# Designing a minibinder for an FHA domain-containing protein

Our target is an FHA domain-containing protein from Chloroflexota, and the sequence we use may be just one domain of it. The site we will be looking at is a beta strand and the loops around it.

Here is the target: MTSEPRQRQTSLLGKPAAEIPEPNLHPSLTNPHLEPAPRYLLLQFGGPGKTVTTLSFEVKEKTLVGRSDVVANFMPDLDLTPFGGQIAGVSRKHANIIKREDGLYIEDLGSTNGSSLNQTPIEPDQLYPLRDGDEIELGRLKIVMRFVNDPR

And here is our starting design, a minibinder of 82 residues: MTEEEAIREIIERFNGAVFRPFDILRRAASLYHSAPARALQGLPDPDIRIEQYNPDTGWRVFFSRRDLPDGSVQLRISAEQQ

This is the structural model for those sequences.
């Protein structure tokens, strides 16, 4: 009755499953997370038919992104309040942009209204790699990111 | 007031002006929806630049800041069309 679909551990017991990438994987597609962190990050606010506001800054090891709260005397590193952050539901401590040796990452800090990366919700307290041209959404505020190495 | 006139006024009044870190909100709040100037106040990096582009008029306005040794901030504003 023992049929061929499932054999009982006769030959592969104990073999490690973590193997090298298979030959069919294109090498350039195996490491999308290795895009180097840029020297400057450019954030674009607004869209077609609207005023486009672009902000650029030198990437630091960690950038706290959120909205200010004057009553609480609170200011994040990147304050989204002037860009409609409060109306869009951005938390005071919404996200971190984190530079590592292998790239740039975003981490939602348990924000009230959450975050998305390219229209996909991200889990809080989890690092997600960022790439040139990515769109993040903090609450309802959409931001397009560009990686720039020359500030000109 | 036309957009060009508003841009000329904000440059005339604020380009090169020096503020304490939180004074930018008070001095720019009543002028031309100065959200870019307020955003500069919260970022300590002197290489930060903000650009606003109005595709309907072709006006492009640039904002930047320079942090001074005494803790004050110098606001720089310029503009071009197209």
């Amino acid at each position: 009755m023992t049929s061929e679909p499932r054999q009982r551990q006769t030959s592969l017991l104990g073999k490690p499953a973590a193997e090298i990438p298979e030959p069919n994987l294109h090498p350039s597609l195996t490491n999308p997370h290795l895009e180097p962190a840029p020297r400057y990050l450019l954030l674009q606010f607004g869209g077609p038919g609207k005023t486009v506001t672009t902000l650029s800054f030198e990437v630091k090891e960690k950038t706290l992104v959120g909205r200010s709260d004057v009553v609480a005397n609170f200011m994040p590193d990147l304050d989204l309040t002037p860009f409609g952050g409060q109306i869009a539901g951005v938390s005071r401590k919404h996200a971190n942009i984190i530079k590592r040796e292998d790239g740039l990452y975003i981490e939602d800090l348990g924000s009230t209204n959450g975050s998305s990366l390219n229209q996909t919700p991200i889990e809080p307290d989890q690092l997600y790699p960022l790439r040139d041209g990515d769109e993040i959404e903090l609450g309802r505020l959409k931001i397009v990111m560009r990686f720039v190495n020359d500030p000109r | 007031m036309t957009e060009e006139e508003a841009i000329r006024e904000i440059i005339e009044r604020f380009n090169g002006a020096v503020f304490r870190p939180f004074d930018i909100l008070r001095r720019a709040a009543s002028l031309y929806h100065s959200a870019p100037a307020r955003a500069l106040q919260g970022l300590p990096d002197p290489d930060i630049r903000i650009e606003q582009y109005n595709p309907d008029t072709g006006w492009r306005v640039f904002f930047s800041r320079r942090d001074l040794p005494d803790g004050s901030v110098q606001l720089r504003i310029s503009a071009e069309q197209q």

Every structure and binding outcome you will see is a prediction, with no affinity measurement behind it. In each round, a script makes one mutation in the best design so far, and we compare the two. At the outset, the binder has no reliably predicted position on the target.

## 1. Ile50 to Phe

We begin in the binder's second strand with Ile50 to Phe, which is predicted to diminish binding. A branched aliphatic side chain gives way to a larger aromatic ring. Neither version docks convincingly, so we have no contacts to explain the difference, and Ile50 stays.

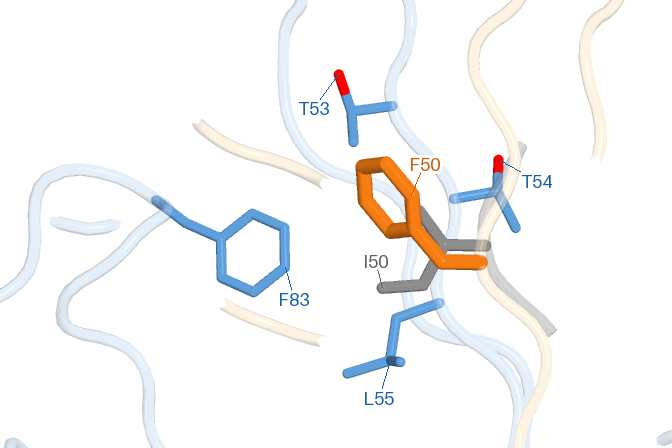
Ile50 to Phe near target Thr53, Thr54, Leu55 and Phe83, with the old side chain in gray, the new one in orange and target residues in blue. Throughout, dashed lines are the polar contacts of just the one model drawn; the description keeps to bonds found in a majority of the models.

## 2. Gln52 to Phe

Further along that strand we change Gln52 to Phe, and computed binding goes down. The ring cannot make the hydrogen bonds that an amide can, but with the placement still uncertain, we cannot say whether that is the cause. We keep the starting design.

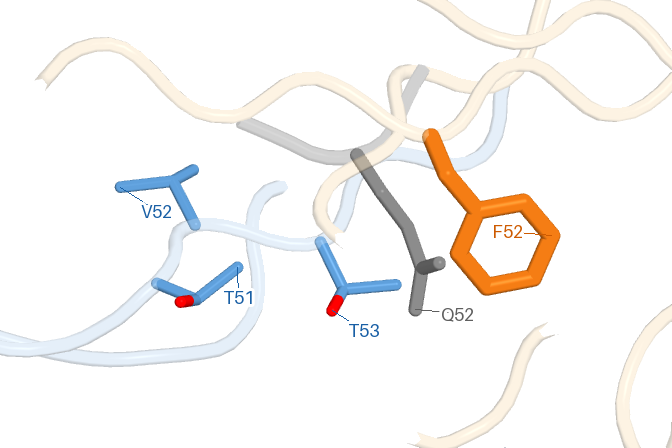
Gln52 to Phe, with target Thr51, Val52 and Thr53.

## 3. Asp47 to Thr

Asp47 to Thr, in the binder loop leading into that strand, is predicted to boost binding. We now have a credible pose, in which Thr47 just grazes target Tyr40. Such a light touch hardly explains the gain; perhaps removing a negative charge helps near the target's acidic Glu58. This becomes the best design so far.

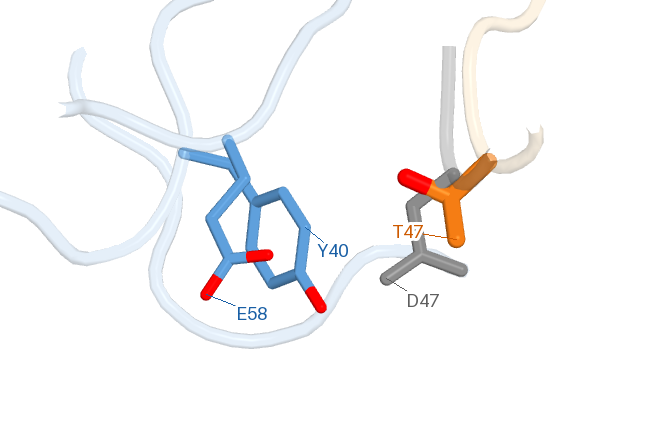
Asp47 to Thr, with target Tyr40 and Glu58.

## 4. Arg26 to Leu

In the binder's second helix, Arg26 to Leu leaves computed binding essentially unchanged. Neither side chain keeps a steady contact with the target, which fits that result. Elsewhere, binder Gln52 comes to rest against target Thr51, with no clear benefit overall. We leave this mutation behind.

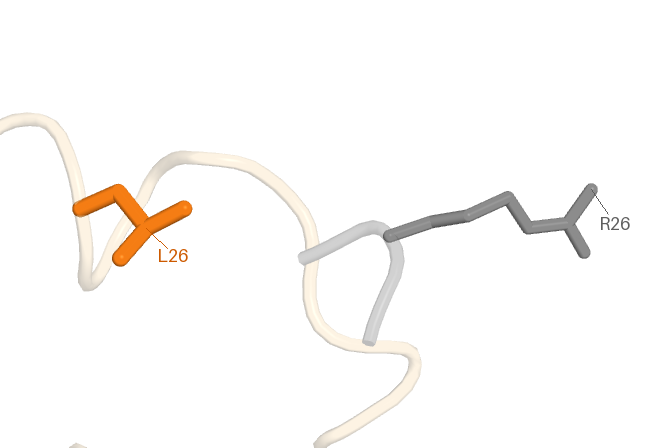
Arg26 to Leu, with the old binder overlaid on the new pose and no target residue near enough to draw.

## 5. Leu43 to Lys

Next comes Leu43 to Lys, in a binder loop, and it is expected to hurt binding. The leucine nestles against target Leu55 and Leu78, a hydrophobic match. With lysine, the pose becomes unreliable, plausibly because a charged group is costly to bury against those leucines. Leu43 stays.

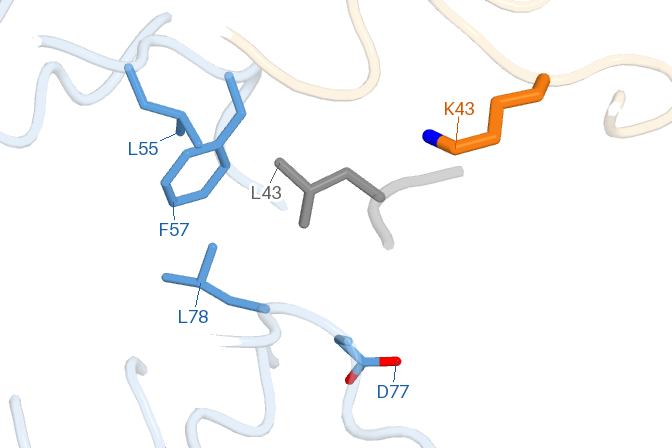
Leu43 to Lys, with the variant overlaid on the earlier pose beside target Leu55, Phe57, Asp77 and Leu78.

## 6. Leu43 to Pro

With Leu43 to Pro, computed binding goes down. The contact with target Leu55 and Leu78 again gives way to an uncertain placement. Proline is uncharged, so charge cannot be the whole story here. Both results suggest that this pose depends on leucine's hydrophobic reach, and proline may also constrain the loop. We keep the leucine.

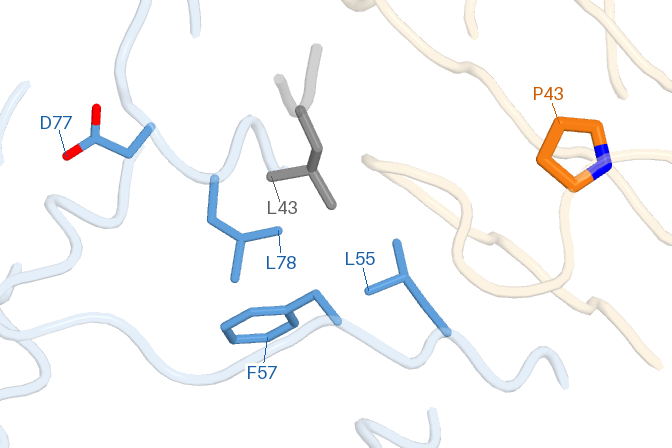
Leu43 to Pro, with the variant overlaid on the earlier pose beside target Leu55, Phe57, Asp77 and Leu78.

## 7. Pro55 to Thr

Pro55 to Thr, in the loop after the binder's second strand, is predicted to diminish binding sharply. The proline lies against target Lys50, whereas the threonine variant finds no dependable pose. The ring may supply both a nonpolar surface and a fixed backbone turn, so we hold on to it.

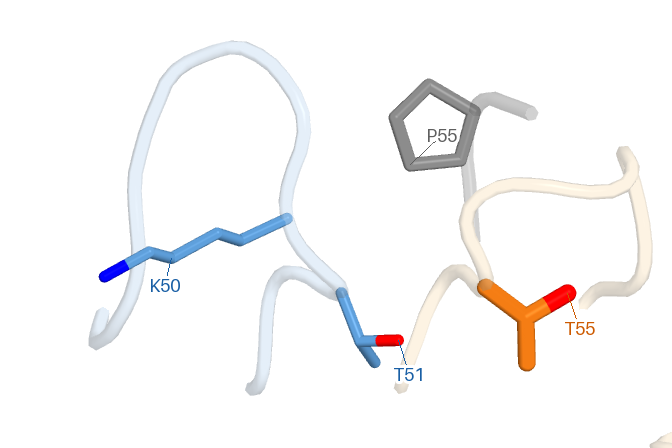
Pro55 to Thr, with the variant overlaid on the earlier pose beside target Lys50 and Thr51.

## 8. Ile48 to Asn

Now take Ile48 to Asn, just before that strand: it is expected to hurt binding. The isoleucine only brushes target Leu55, Ser56 and Phe57, yet with asparagine the docking is no longer convincing. A polar amide probably suits this largely hydrophobic spot less well. Ile48 remains.

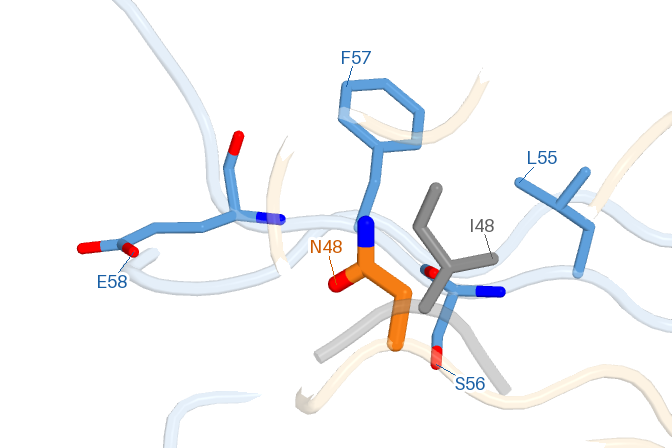
Ile48 to Asn, with the variant overlaid on the earlier pose beside target Leu55, Ser56, Phe57 and Glu58.

## 9. Pro21 to Asn

We move to another binder loop for Pro21 to Asn, and computed binding goes up by a large margin. Neither residue has a lasting contact with the target, but the interface rearranges. Binder Arg26 now leans on target Met75, and binder Ile50 takes over from Ala39 against target Phe83. Meanwhile, binder Leu43 leaves target Leu78, and binder Gln52 loses its hydrogen bond to target Thr53.

The effect therefore looks indirect: releasing proline's backbone constraint may let the binder settle differently. We carry Asn21 forward alongside Thr47.

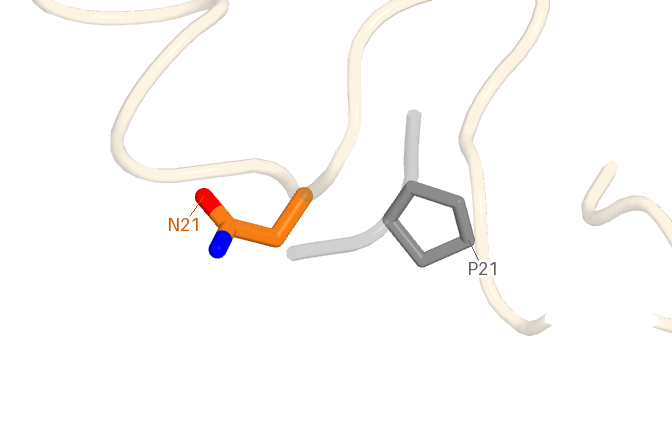
Pro21 to Asn, with no target residue near enough to draw.

## 10. Glu51 to Ile

Back in the second strand, Glu51 to Ile is expected to hurt binding badly. Glu51 pairs with target Thr54 through a hydrogen bond between their backbones, and the variant has no trustworthy pose. Isoleucine could in principle make the same bond, so the contacts do not explain the loss. We stay with glutamate.

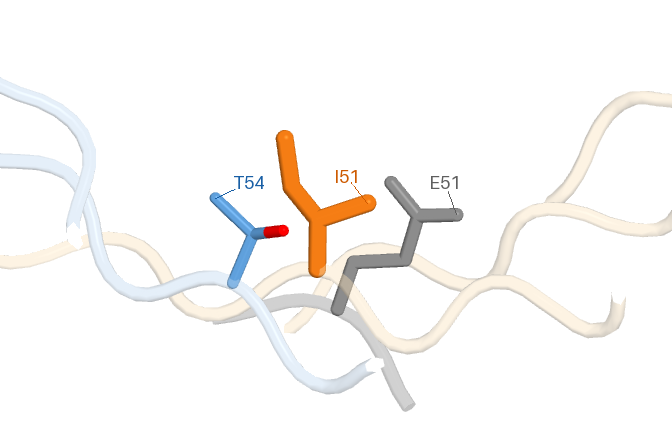
Glu51 to Ile, with target Thr54.

## 11. Tyr53 to Leu

When we change Tyr53 to Leu, computed binding goes down steeply. Tyr53 continues the backbone pairing, bonding to target Val52, while the leucine variant cannot be placed reliably. The aromatic ring might support the binder's own strand, though the target contacts cannot tell us that. Tyr53 is retained.

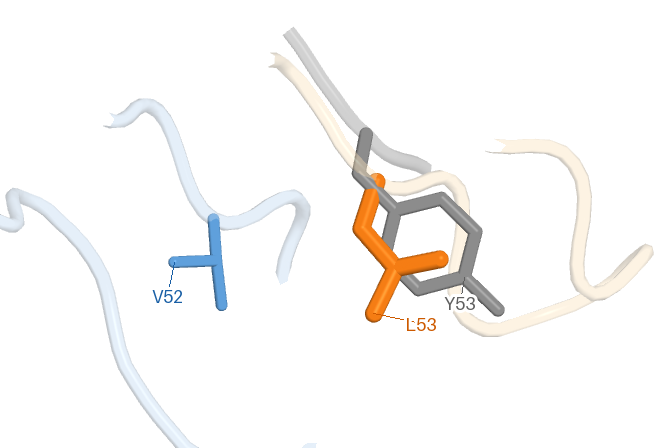
Tyr53 to Leu, with target Val52.

## 12. Thr47 to Glu

Thr47 to Glu is predicted to diminish binding greatly. In the best design so far, Thr47 sits against target Glu58 and hydrogen-bonds to its backbone. Glutamate merely skims target Ser56, and the pose shifts. Binder Asp45 loses its salt bridge to target Lys60, and binder Arg26 comes off target Met75.

Remember that aspartate also fares worse than threonine here. An acid beside target Glu58 is probably unfavorable, and it lacks threonine's hydroxyl donor. We keep Thr47.

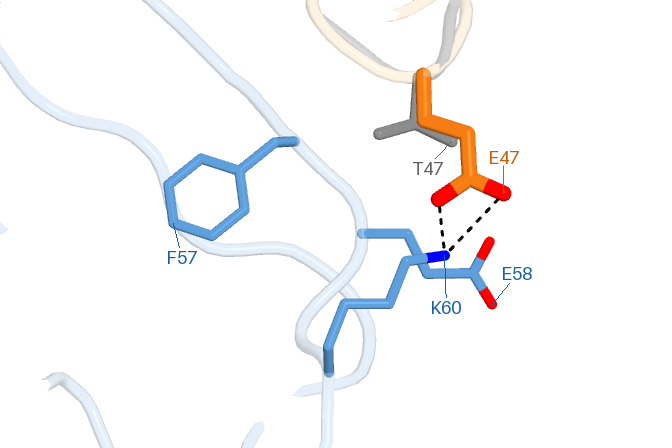
Thr47 to Glu, with target Phe57, Glu58 and Lys60.

## 13. Gln52 to Met

For Gln52 to Met, computed binding goes down a long way. The glutamine makes only glancing contact with target Thr51, Val52 and Thr53, yet methionine leaves the pose in doubt. The two are similar in size, which hints that the polar amide matters near those threonines. The mutation is dropped.

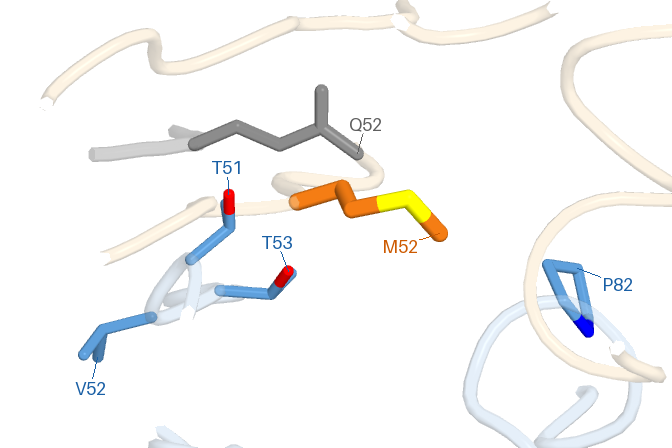
Gln52 to Met, with the variant overlaid on the earlier pose beside target Thr51, Val52, Thr53 and Pro82.

## 14. Gln52 to Lys

Gln52 to Lys is expected to hurt binding severely. The same light contacts with target Thr51, Val52 and Thr53 give way to an unreliable pose, so polarity alone seems insufficient. Unlike phenylalanine, methionine or lysine, glutamine has a neutral side chain that both donates and accepts hydrogen bonds. That may be its advantage, and we keep it.

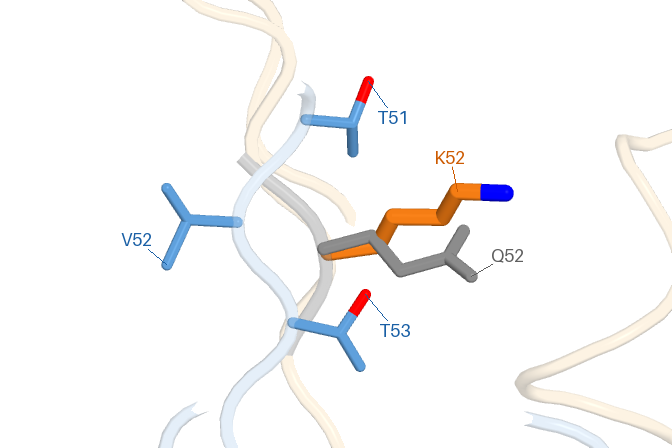
Gln52 to Lys, with target Thr51, Val52 and Thr53.

## 15. Pro44 to Thr

In the loop before the second strand, Pro44 to Thr is predicted to boost binding substantially. The proline scarcely reaches target Asp77. Threonine fits against target Met75 and forms a hydrogen bond to the backbone of Asp77. Farther away, binder Gln52 now rests on target Thr53 and regains its hydrogen bond there.

Threonine offers a methyl group for packing, and hydrogen-bond donors that proline lacks, which plausibly suits this target loop. Thr44 joins Asn21 and Thr47 in the best design so far.

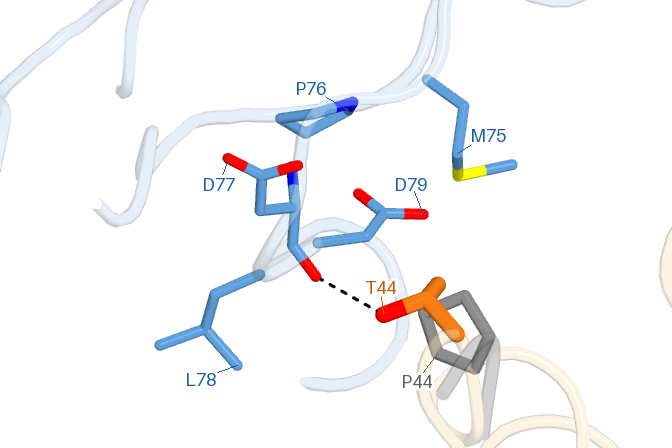
Pro44 to Thr, with target Met75, Pro76, Asp77, Leu78 and Asp79.

## 16. Thr47 to Ile

With Thr47 to Ile, computed binding goes down markedly. Threonine's packing and hydrogen bond at target Glu58 are replaced by isoleucine lying against target Leu78. Binder Pro46 now meets target Phe57, while binder Ile48 meets target Tyr40 and pairs with the backbone of target Ser56. But binder Thr44 loses its hold on target Met75 and Asp77, and binder Arg38 leaves target Pro82.

Isoleucine is branched like threonine but has no hydroxyl. Together with the aspartate and glutamate results, this suggests that the hydroxyl helps hold the loop in position. Thr47 stays.

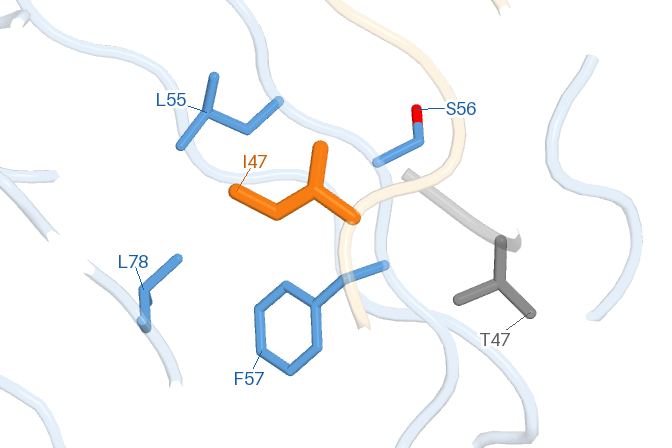
Thr47 to Ile, with the old binder overlaid on the new pose beside target Leu55, Ser56, Phe57 and Leu78.

## What this target wants

The best design overall comes from round 15 and carries Pro21 to Asn, Pro44 to Thr and Asp47 to Thr. It has a confidently modelled interface and is predicted to bind far better than our starting design.

Here is its sequence: MTEEEAIREIIERFNGAVFRNFDILRRAASLYHSAPARALQGLTDPTIRIEQYNPDTGWRVFFSRRDLPDGSVQLRISAEQQ

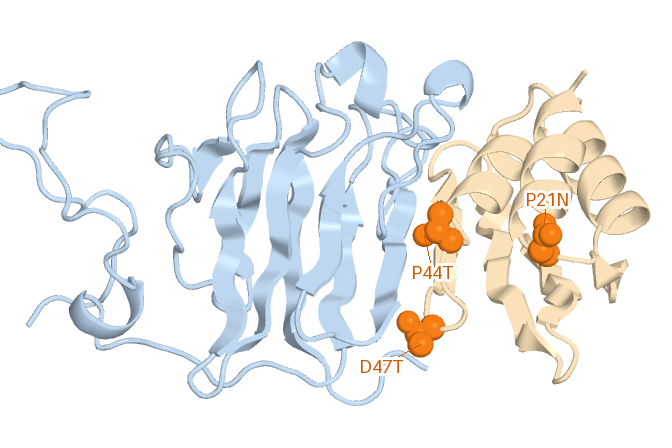
The whole final complex, with the target in pale blue, the binder in pale orange and the side chains that differ from the start as orange spheres.

So what do the predictions favor? At the center is a binder strand running alongside the target's, with Arg49, Glu51 and Tyr53 bonding backbone to backbone with target Ser56, Thr54 and Val52. Binder Ile48 and Ile50 cover target Leu55 with branched hydrophobic side chains. Binder Gln52 brings a neutral amide to target Thr51 and Thr53, hydrogen-bonding to the latter.

In the preceding loop, the predictions favor small hydroxyl-bearing side chains that can both pack and reach the target's backbone: Thr44 at target Met75 and Asp77, and Thr47 at target Glu58. Between them, the acidic Asp45 pairs with target Lys60, while binder Arg38 rests on target Pro82 from the third helix. Away from the interface, asparagine is favored over proline at binder position 21.

The predictions argue against an acid or isoleucine at binder position 47, asparagine at 48, phenylalanine at 50, and the replacements tried for Gln52. They also favor keeping Leu43 and Pro55, although those were tested in an earlier pose. And be cautious with Glu51 and Tyr53: even where a residue meets the target through its backbone, changing its side chain can cost a great deal of predicted binding.